Student: The target is UPF0234 protein CL493_02965, with this sequence: MPTFDITSEFDPQEVLNAVDQAHREISNRYDFRDTGTIVSYSENTITLKSSTSERLAASEQVLKEKFAKRNVSIKFLVDFKDESTPSEFKRFYNLKSGIDQDSSKKIIATIRENNKKIQCSYQNQQIRVTSKKRDDLQNVIQLVKDSKFDIPLNYGNFRD

The starting minibinder is: GEDDDIVGIVAIPDYKNDKNKKREGIFKVRIVSKSGEKTYPASESVYKMAKFSINIISKIKGLLSKKELKKLIKEVAIIFKKILEYEQ

Predicted starting complex, target first:
């Protein structure tokens, strides 16, 4: 029977490339000069630092632009943690792959509500979708895209 | 005293902007000393006061010497340490 997998994955090298591009732009832009604005990436954590909250926000915009340019979903930047001190403002993004159980239940419910003949299983932080008809799988992909879930989703491993 | 060791204050909001997870976390304020640090849960009002103070200091820091800035940060942190301890 035709199948495919719904996953939530990022390429660590493309994230590194995006962070490097953001770092280079911030280093060269006049409006970041002398603001202590830094973008770094280590151990799946992206860190933004700046001496002002305004330049922190600007640096996030640069980071998002480089994510988009490298085809890395900006939905990976939704989950963050802030820390503020008089001298420095920080934002940390912990990049997480895999679909958590609560998100998987919502996605599966949406798929099955639309078409009860679709089989879904959640294992290894992925959702396997199975149908007798290949056209049903394409409809599921479009349905999930249109549902605008807040986690970044990928679609692959198509099999007959 | 113990307050003489205080060097900093950190404001931490109660959520991570992730609506797929429980977002009813606790606002926190961290008091930093030379010997370590202590993070206190904070009411929303105490967090907002700490964040406001941090923002004011950040905006005027360029008008202060390094020594003046350190003294101001220390004094603000001591005030918030007392407030946070009372709130516990």
């Amino acid at each position: 029977m035709p199948t495919f997998d719904i996953t939530s994955e990022f390429d660590p090298q493309e994230v590194l490339n995006a962070v490097d591009q953001a770092h280079r732009e911030i280093s060269n832009r006049y409006d970041f000069r002398d603001t202590g604005t830094i973008v770094s990436y280590s151990e799946n954590t992206i860190t933004l630092k700046s001496s002002t909250s305004e330049r922190l926000a600007a640096s996030e915009q640069v980071l998002k632009e480089k994510f988009a340019k490298r085809n890395v979903s900006i939905k990976f930047l939704v989950d963050f943690k802030d820390e503020s001190t008089p001298s420095e403002f920080k934002r940390f993004y912990n990049l997480k792959s895999g679909i958590d159980q609560d998100s998987s239940k919502k996605i599966i419910a949406t798929i099955r509500e639309n078409n009860k003949k679709i089989q879904c299983s959640y294992q290894n932080q992925q959702i396997r979708v199975t149908s007798k008809k290949r056209d049903d799988l394409q409809n599921v992909i479009q349905l999930v895209k249109d549902s605008k879930f807040d986690i970044p989703l990928n679609y692959g491993n198509f099999r007959d | 005293g113990e307050d003489d060791d205080i060097v900093g204050i950190v404001a931490i909001p109660d959520y991570k902007n992730d609506k797929n997870k429980k977002r009813e976390g606790i606002f926190k304020v961290r008091i930093v000393s030379k010997s370590g640090e202590k993070t206190y849960p904070a009411s929303e009002s105490v967090y907002k006061m700490a964040k406001f103070s941090i923002n004011i200091i950040s905006k005027i820091k360029g008008l202060l010497s390094k020594k003046e800035l350190k003294k101001l940060i220390k004094e603000v942190a001591i005030i918030f340490k007392k407030i946070l301890e009372y709130e516990q």

All structures and effects on binding here come from computation, not from experiment.

What happens with the binder edits A11S and S58W? A11, in the first strand, pairs its backbone with target S84. S58, in the first helix, hydrogen-bonds to the backbone of target S51 and P86 and rests against P86 and F89.

Tutor: The pair is predicted to be strongly deleterious, so the starting design stays. The variant has no reliable placement on the target. Tryptophan may be too large for the serine's site, though A11S could contribute.

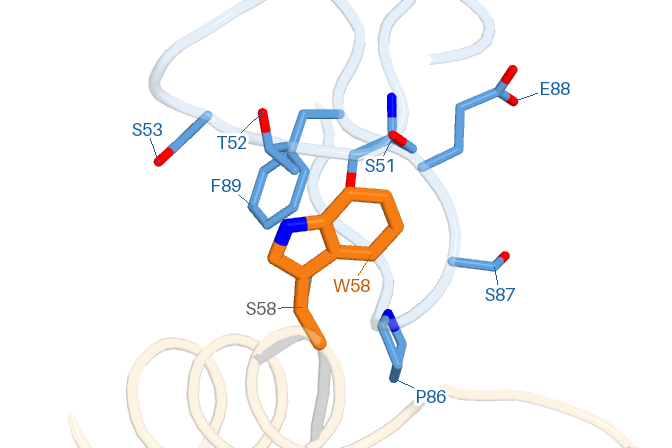
S58W is overlaid on the starting pose near target S51, P86 and F89, with the old side chain gray, the new one orange and target residues blue. Throughout, dashed lines are the polar contacts of just the one model drawn; the text follows the consensus of the predictions, so the two can differ.

Student: What about V10L and D18E, both in the first strand? V10 lies against target E83 and T85, while D18 grazes target D79.

Tutor: They are expected to hurt greatly and are dropped. Both edits look conservative, but no dependable bound structure emerges to explain the loss.

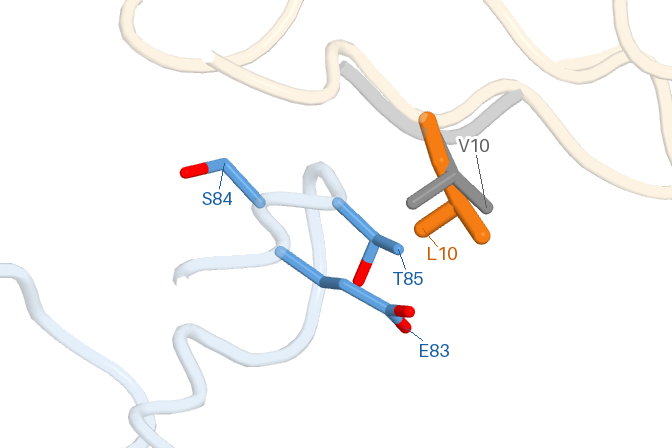
V10L is overlaid on the starting pose beside target E83, S84 and T85.

Student: And V10F with the first-helix edits I57T and K61M? V10 touches target E83 and T85, I57 touches target P86, and K61 hydrogen-bonds to the target backbone at S51, P86 and S87.

Tutor: This design is computed to be highly unfavorable and is discarded. Its placement is again uncertain. Both designs that enlarge V10 fare badly, suggesting limited room, but neither isolates that edit.

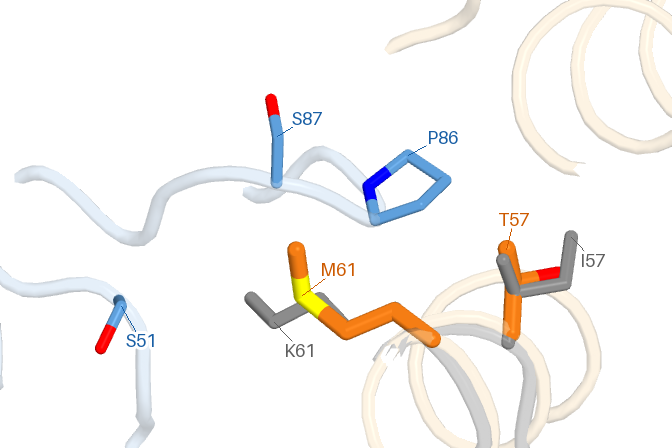
K61M and I57T are overlaid on the starting pose near target S51, P86 and S87.

Student: What does K51F do alone? This first-helix lysine leans on target S84.

Tutor: It is expected to enhance affinity greatly, and this design becomes the running best. F51 keeps the contact with target S84 and adds F89, so aromatic packing in place of a flexible, charged side chain probably explains the gain. Binder Y15 also gains backbone pairing with target F80, and binder N55 a hydrogen bond to target S53, although binder S58 loses its bonds to the target backbone.

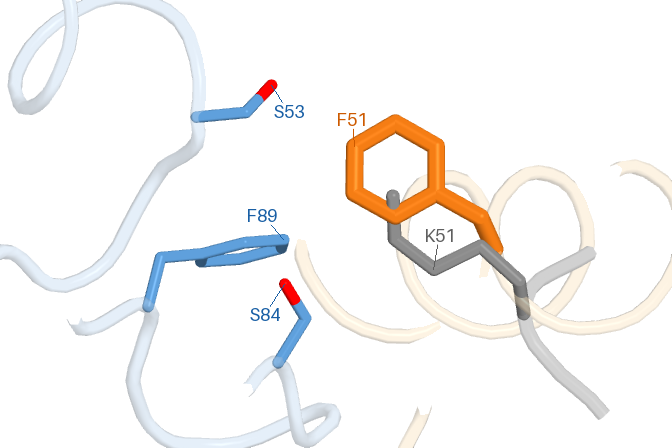
K51F appears with target S53, S84 and F89.

Student: From there, how do A11H and Y15M fare? These first-strand residues pair backbones with target S84 and F80, respectively, and Y15 also rests on F80.

Tutor: They are predicted to be deleterious and are not kept. The binder shifts: H11 pairs with target D82 instead, M15 has no lasting contact, and binder V10 and P13 lose their packing. The edits seem to disturb the alignment of the paired strands, though either could be responsible.

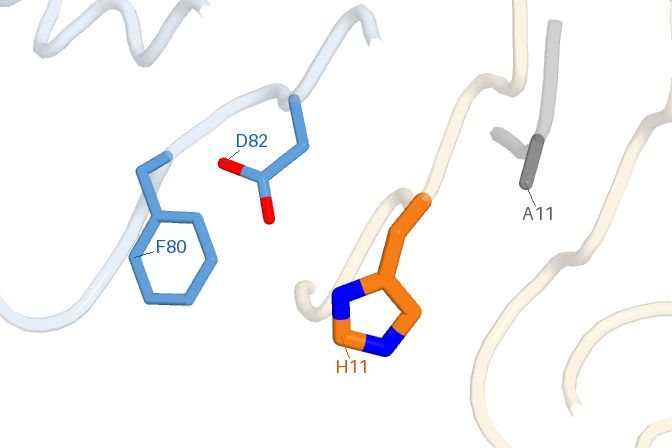
A11H is shown near target F80 and D82, with the earlier binder overlaid on the new pose.

Student: What about F52E, I54A and K61R in the first helix? F52 has no persistent target contact, I54 sits against target S84, T85, P86 and F89, and K61 bonds to the backbone of target S51, P86 and S87.

Tutor: Together they are expected to reduce affinity sharply, so the running best stands. A54 reaches only target T85 and P86, R61 keeps the lysine's bonds, and E52 still makes no steady contact. Binder Y15 loses its backbone pairing. Thinner packing may matter, or a charge replacing F52 may unsettle the binder's own fold.

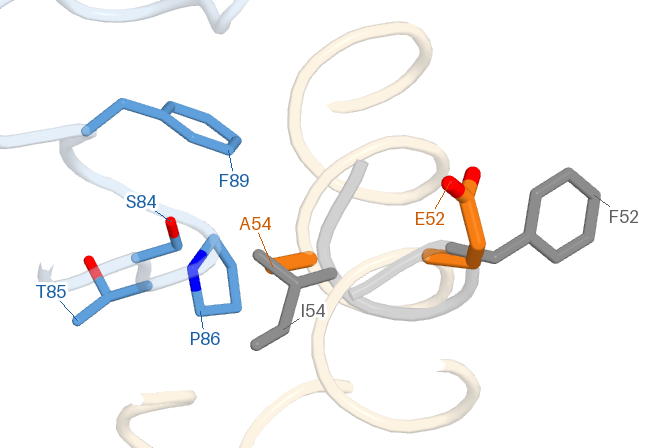
I54A and F52E are drawn with target S84, T85, P86 and F89.

Student: Suppose the first strand takes P13G, D14Y and N17K. P13 touches and pairs backbones with target D82, D14 skims target F80 and K81, and the N17 backbone bonds to target D79.

Tutor: That is computed to be favorable, and all three edits join the running best. G13 and K17 preserve those backbone bonds, Y14 lies against target K81, and K17 reaches target D150. Binder R23 also gains a bond to the backbone of target V78. A ring along a lysine's hydrocarbon stem and a positive charge near an aspartate are both plausible gains, but their shares cannot be separated.

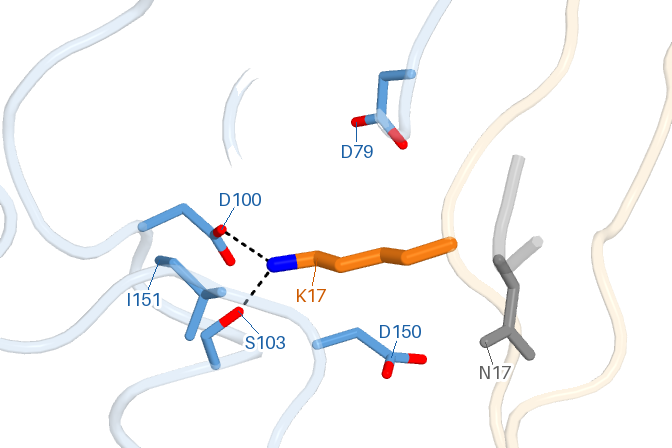
N17K is shown among target D79, D100, S103, D150 and I151.

Student: How about V10A, K21G and I54V? V10 now touches target T85, K21 in the second strand brushes target K148 and D150, and I54 covers target S84, T85, P86 and F89.

Tutor: The combination is predicted to be neutral and is not adopted. V54 keeps the isoleucine's partners, A10 and G21 make only glancing contact, and binder R30 gains a salt bridge to target E83. Smaller side chains seem tolerable at these positions.

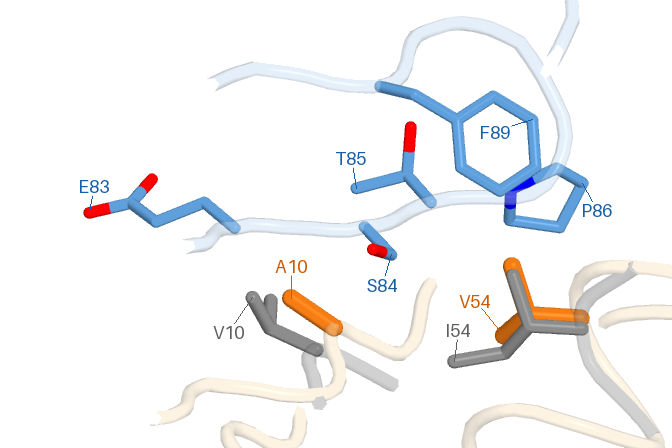
I54V and V10A appear beside target E83 through P86 and F89.

Student: And R23M with K61G? R23, in the second strand, contacts target V78 and F80 and bonds to the V78 backbone. K61 bonds to the backbone of target P86.

Tutor: Affinity is expected to stay about the same, and the running best is unchanged. M23 only grazes the arginine's partners and G61 has no steady contact, while binder N55 gains packing against target F89. Neither lost hydrogen bond appears essential.

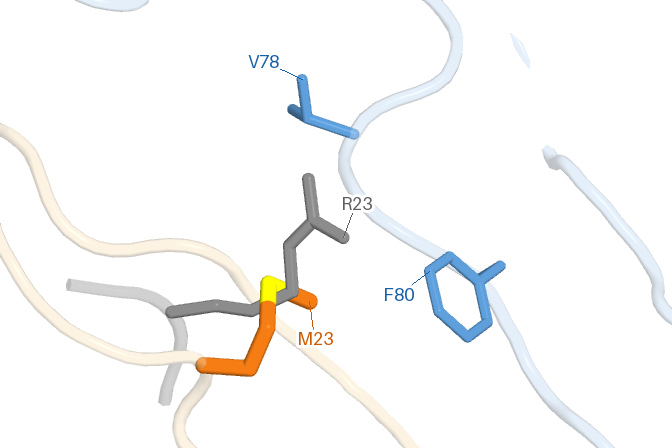
R23M is drawn next to target V78 and F80.

Student: What does K61R do by itself, given the lysine's bond to the backbone of target P86?

Tutor: It is computed to be neutral, so lysine stays. Arginine bonds to the backbone of target S51 as well as P86, without evident benefit. This suggests it was not the main problem when combined with F52E and I54A.

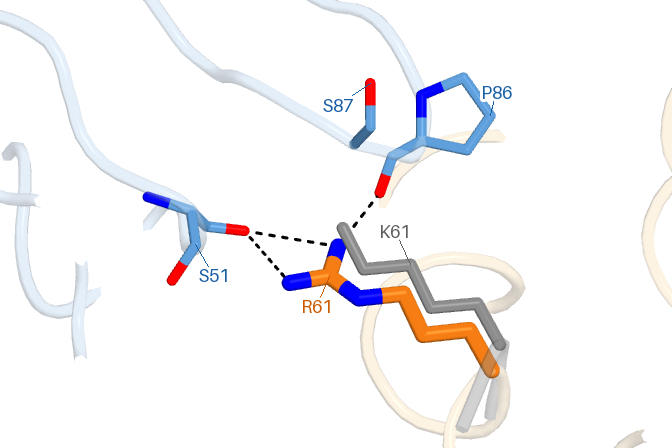
K61R is shown with target S51, P86 and S87.

Student: And I54A alone, trimming the side chain that meets target S84, T85, P86 and F89?

Tutor: It is expected neither to help nor to hurt, and isoleucine stays. Alanine loses target S84 but retains the others, while binder S58 and K61 lose their bonds to the target backbone. Suspicion for the earlier loss moves toward F52E or the combination, although the running best has changed since then.

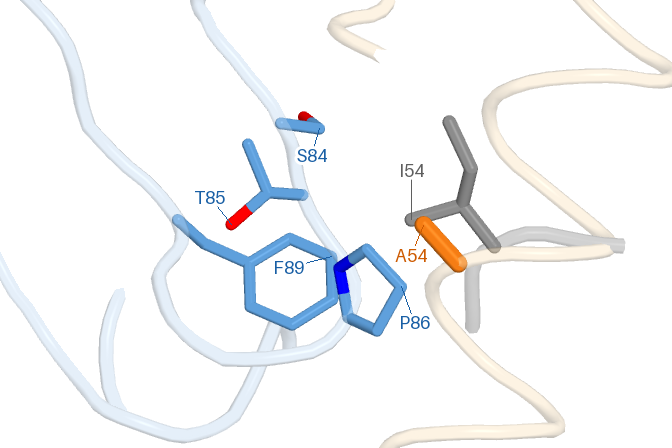
I54A appears against target S84, T85, P86 and F89.

Student: What about K61L, whose side chain cannot make the lysine's hydrogen bond to target P86?

Tutor: This edit is predicted to be neutral and is left out. Leucine rests against target P86 instead, and binder S58 loses its hydrogen bonds. Binder position 61 seems to accept quite different chemistries.

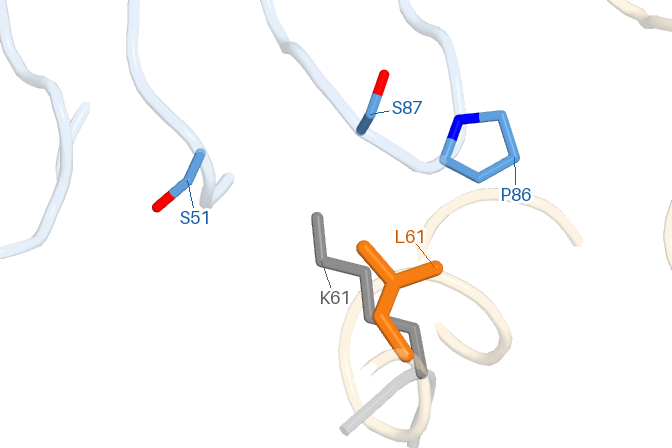
K61L is drawn near target S51, P86 and S87.

Student: F51Y adds a hydroxyl to the binder ring that contacts target S84 and F89. What follows?

Tutor: Little change in affinity is expected, so phenylalanine remains. Tyrosine keeps the same partners, which fits the idea that the ring supplies the useful packing.

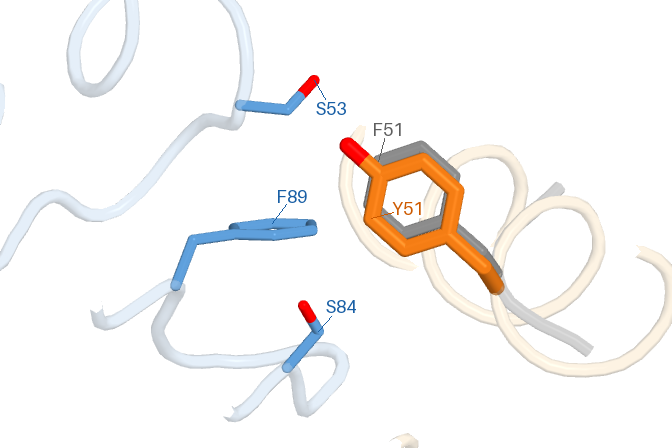
F51Y is shown beside target S53, S84 and F89.

Student: How do G13L and K21G fare? G13 pairs backbones with target D82, and K21 has only slight contact with target K148 and D150.

Tutor: They are predicted to be beneficial, giving a new running best. L13 keeps the pairing and adds packing against target F80, while G21 skims target K106. Binder Y15 now reaches target V78 and binder R23 forms a salt bridge with target D79, though binder K16 and K17 lose contacts with D79. Leucine covering an aromatic ring is the likelier cause, since K21G also appears in a neutral design, but neither edit is tested alone.

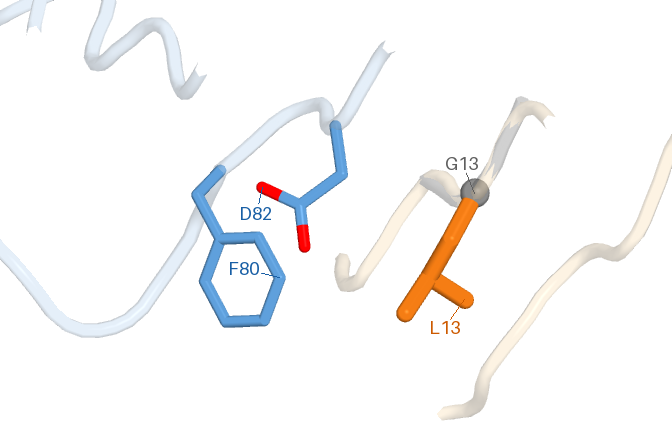
G13L appears with target F80 and D82.

Student: What about Y14D and S58L? Y14 lies along target K81, while S58 touches target P86 and F89 and bonds to the backbone of target S51 and P86.

Tutor: The pair is computed to be unfavorable and is dropped. D14 hardly reaches target K81, and L58 keeps the packing without the hydrogen bonds. Binder L13 also loses target F80, and binder K17 its salt bridge to target D150. The S58 bonds vanish in neutral designs too, so weaker strand packing or extra bulk at position 58 seems a better explanation.

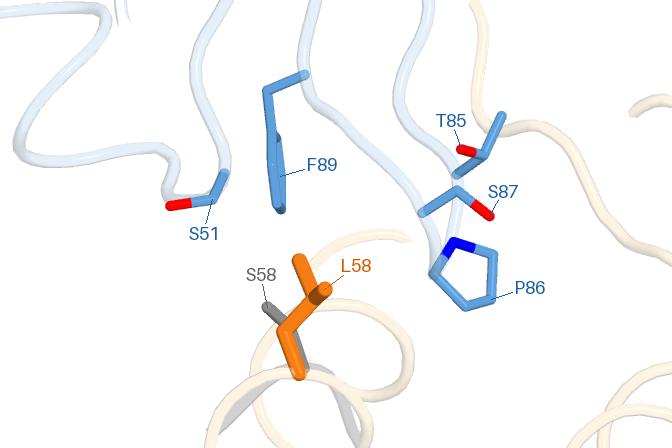
S58L is drawn among target S51, T85, P86, S87 and F89.

Student: And N55D, in the first helix? N55 hydrogen-bonds to target S53 and touches target F89.

Tutor: It is predicted to be neutral and is not carried forward. Aspartate keeps the bond to target S53 but sits near the like charge of target E54. Any repulsion may be mild, or offset by a new bond from the backbone of binder G21 to target K106.

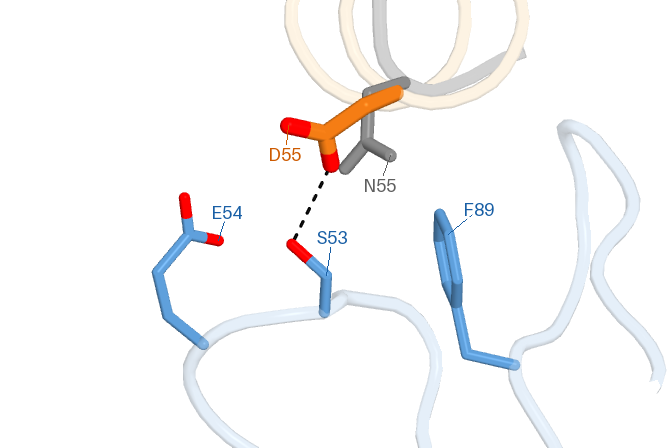
N55D is shown with target S53, E54 and F89.

Student: What happens with A11Y, L13H and N55M? A11 pairs with target S84, L13 pairs with target D82 and covers F80, and N55 meets target S53 and F89.

Tutor: These edits are expected to reduce affinity, so the running best holds. The backbone pairing and the contacts with target F80 and F89 survive, but M55 loses the hydrogen bond to target S53. Binder V10 loses target E83, and binder K59 its salt bridge to target E54. The polar losses or bulk at position 11 could be the cause.

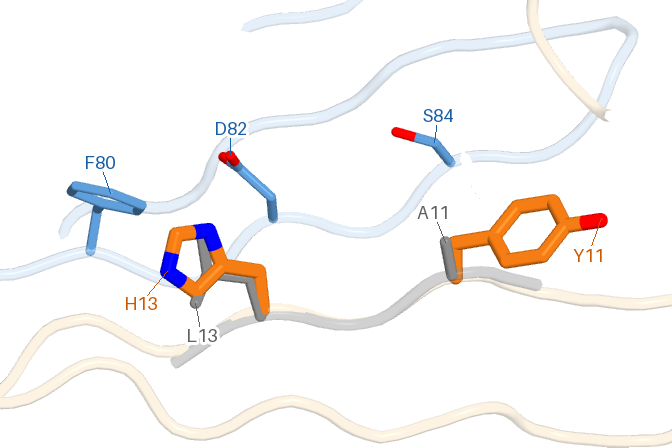
A11Y and L13H appear beside target F80, D82 and S84.

Student: How about L13Y, G21L and I54L? L13 engages target F80 and D82, G21 grazes target K106, and I54 contacts target S84, T85, P86 and F89.

Tutor: This design is computed to be neutral and is not kept. Y13 preserves the leucine's contacts, and L21 settles against target D102, S103 and K106. However, L54 loses target F89 and binder K17 loses its salt bridge to target D150, so gains and losses may cancel.

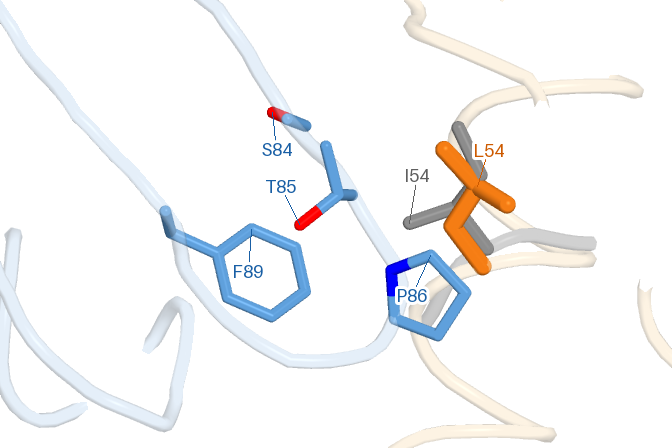
I54L is drawn with target S84, T85, P86 and F89.

Student: Which design is best overall?

Tutor: The one carrying P13L, D14Y, N17K, K21G and K51F relative to the start. These edits together are expected to enhance affinity greatly, and the interface is predicted with confidence. Its sequence is: GEDDDIVGIVAILYYKKDKNGKREGIFKVRIVSKSGEKTYPASESVYKMAFFSINIISKIKGLLSKKELKKLIKEVAIIFKKILEYEQ

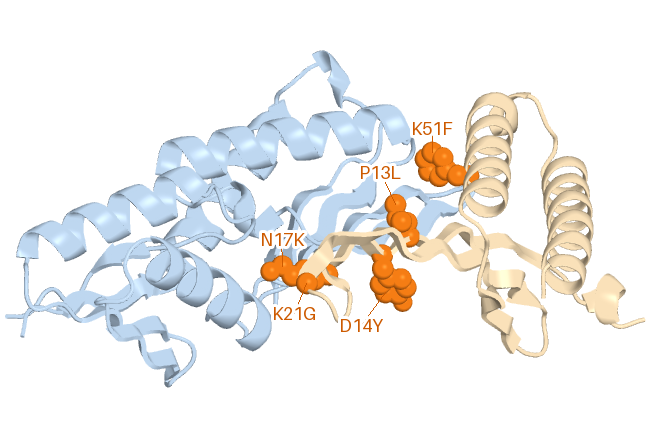
The whole final complex shows the target in pale blue and the binder in pale orange, with side chains that differ from the start as orange spheres.

Student: So what does this target want from a binder?

Tutor: The predictions favor a strand whose positions 11, 13 and 15 pair backbones with target S84, D82 and F80, beside a helix covering target P86 and F89. The clearest preference is an aromatic ring at binder position 51, either phenylalanine or tyrosine, against target S84 and F89.

With less certainty, because the edits come in groups, they favor leucine at binder position 13 and tyrosine at 15 over target F80, tyrosine at 14 along target K81, and lysine at 17 near target D100 and D150. Binder position 55 seems to suit a hydrogen-bonding partner for target S53, while 54 accepts several aliphatic sizes and 61 is permissive.

They argue for avoiding bulky side chains at binder positions 10, 11 and 58, and possibly a negative charge at 52, though each of those warnings rests on designs with several edits.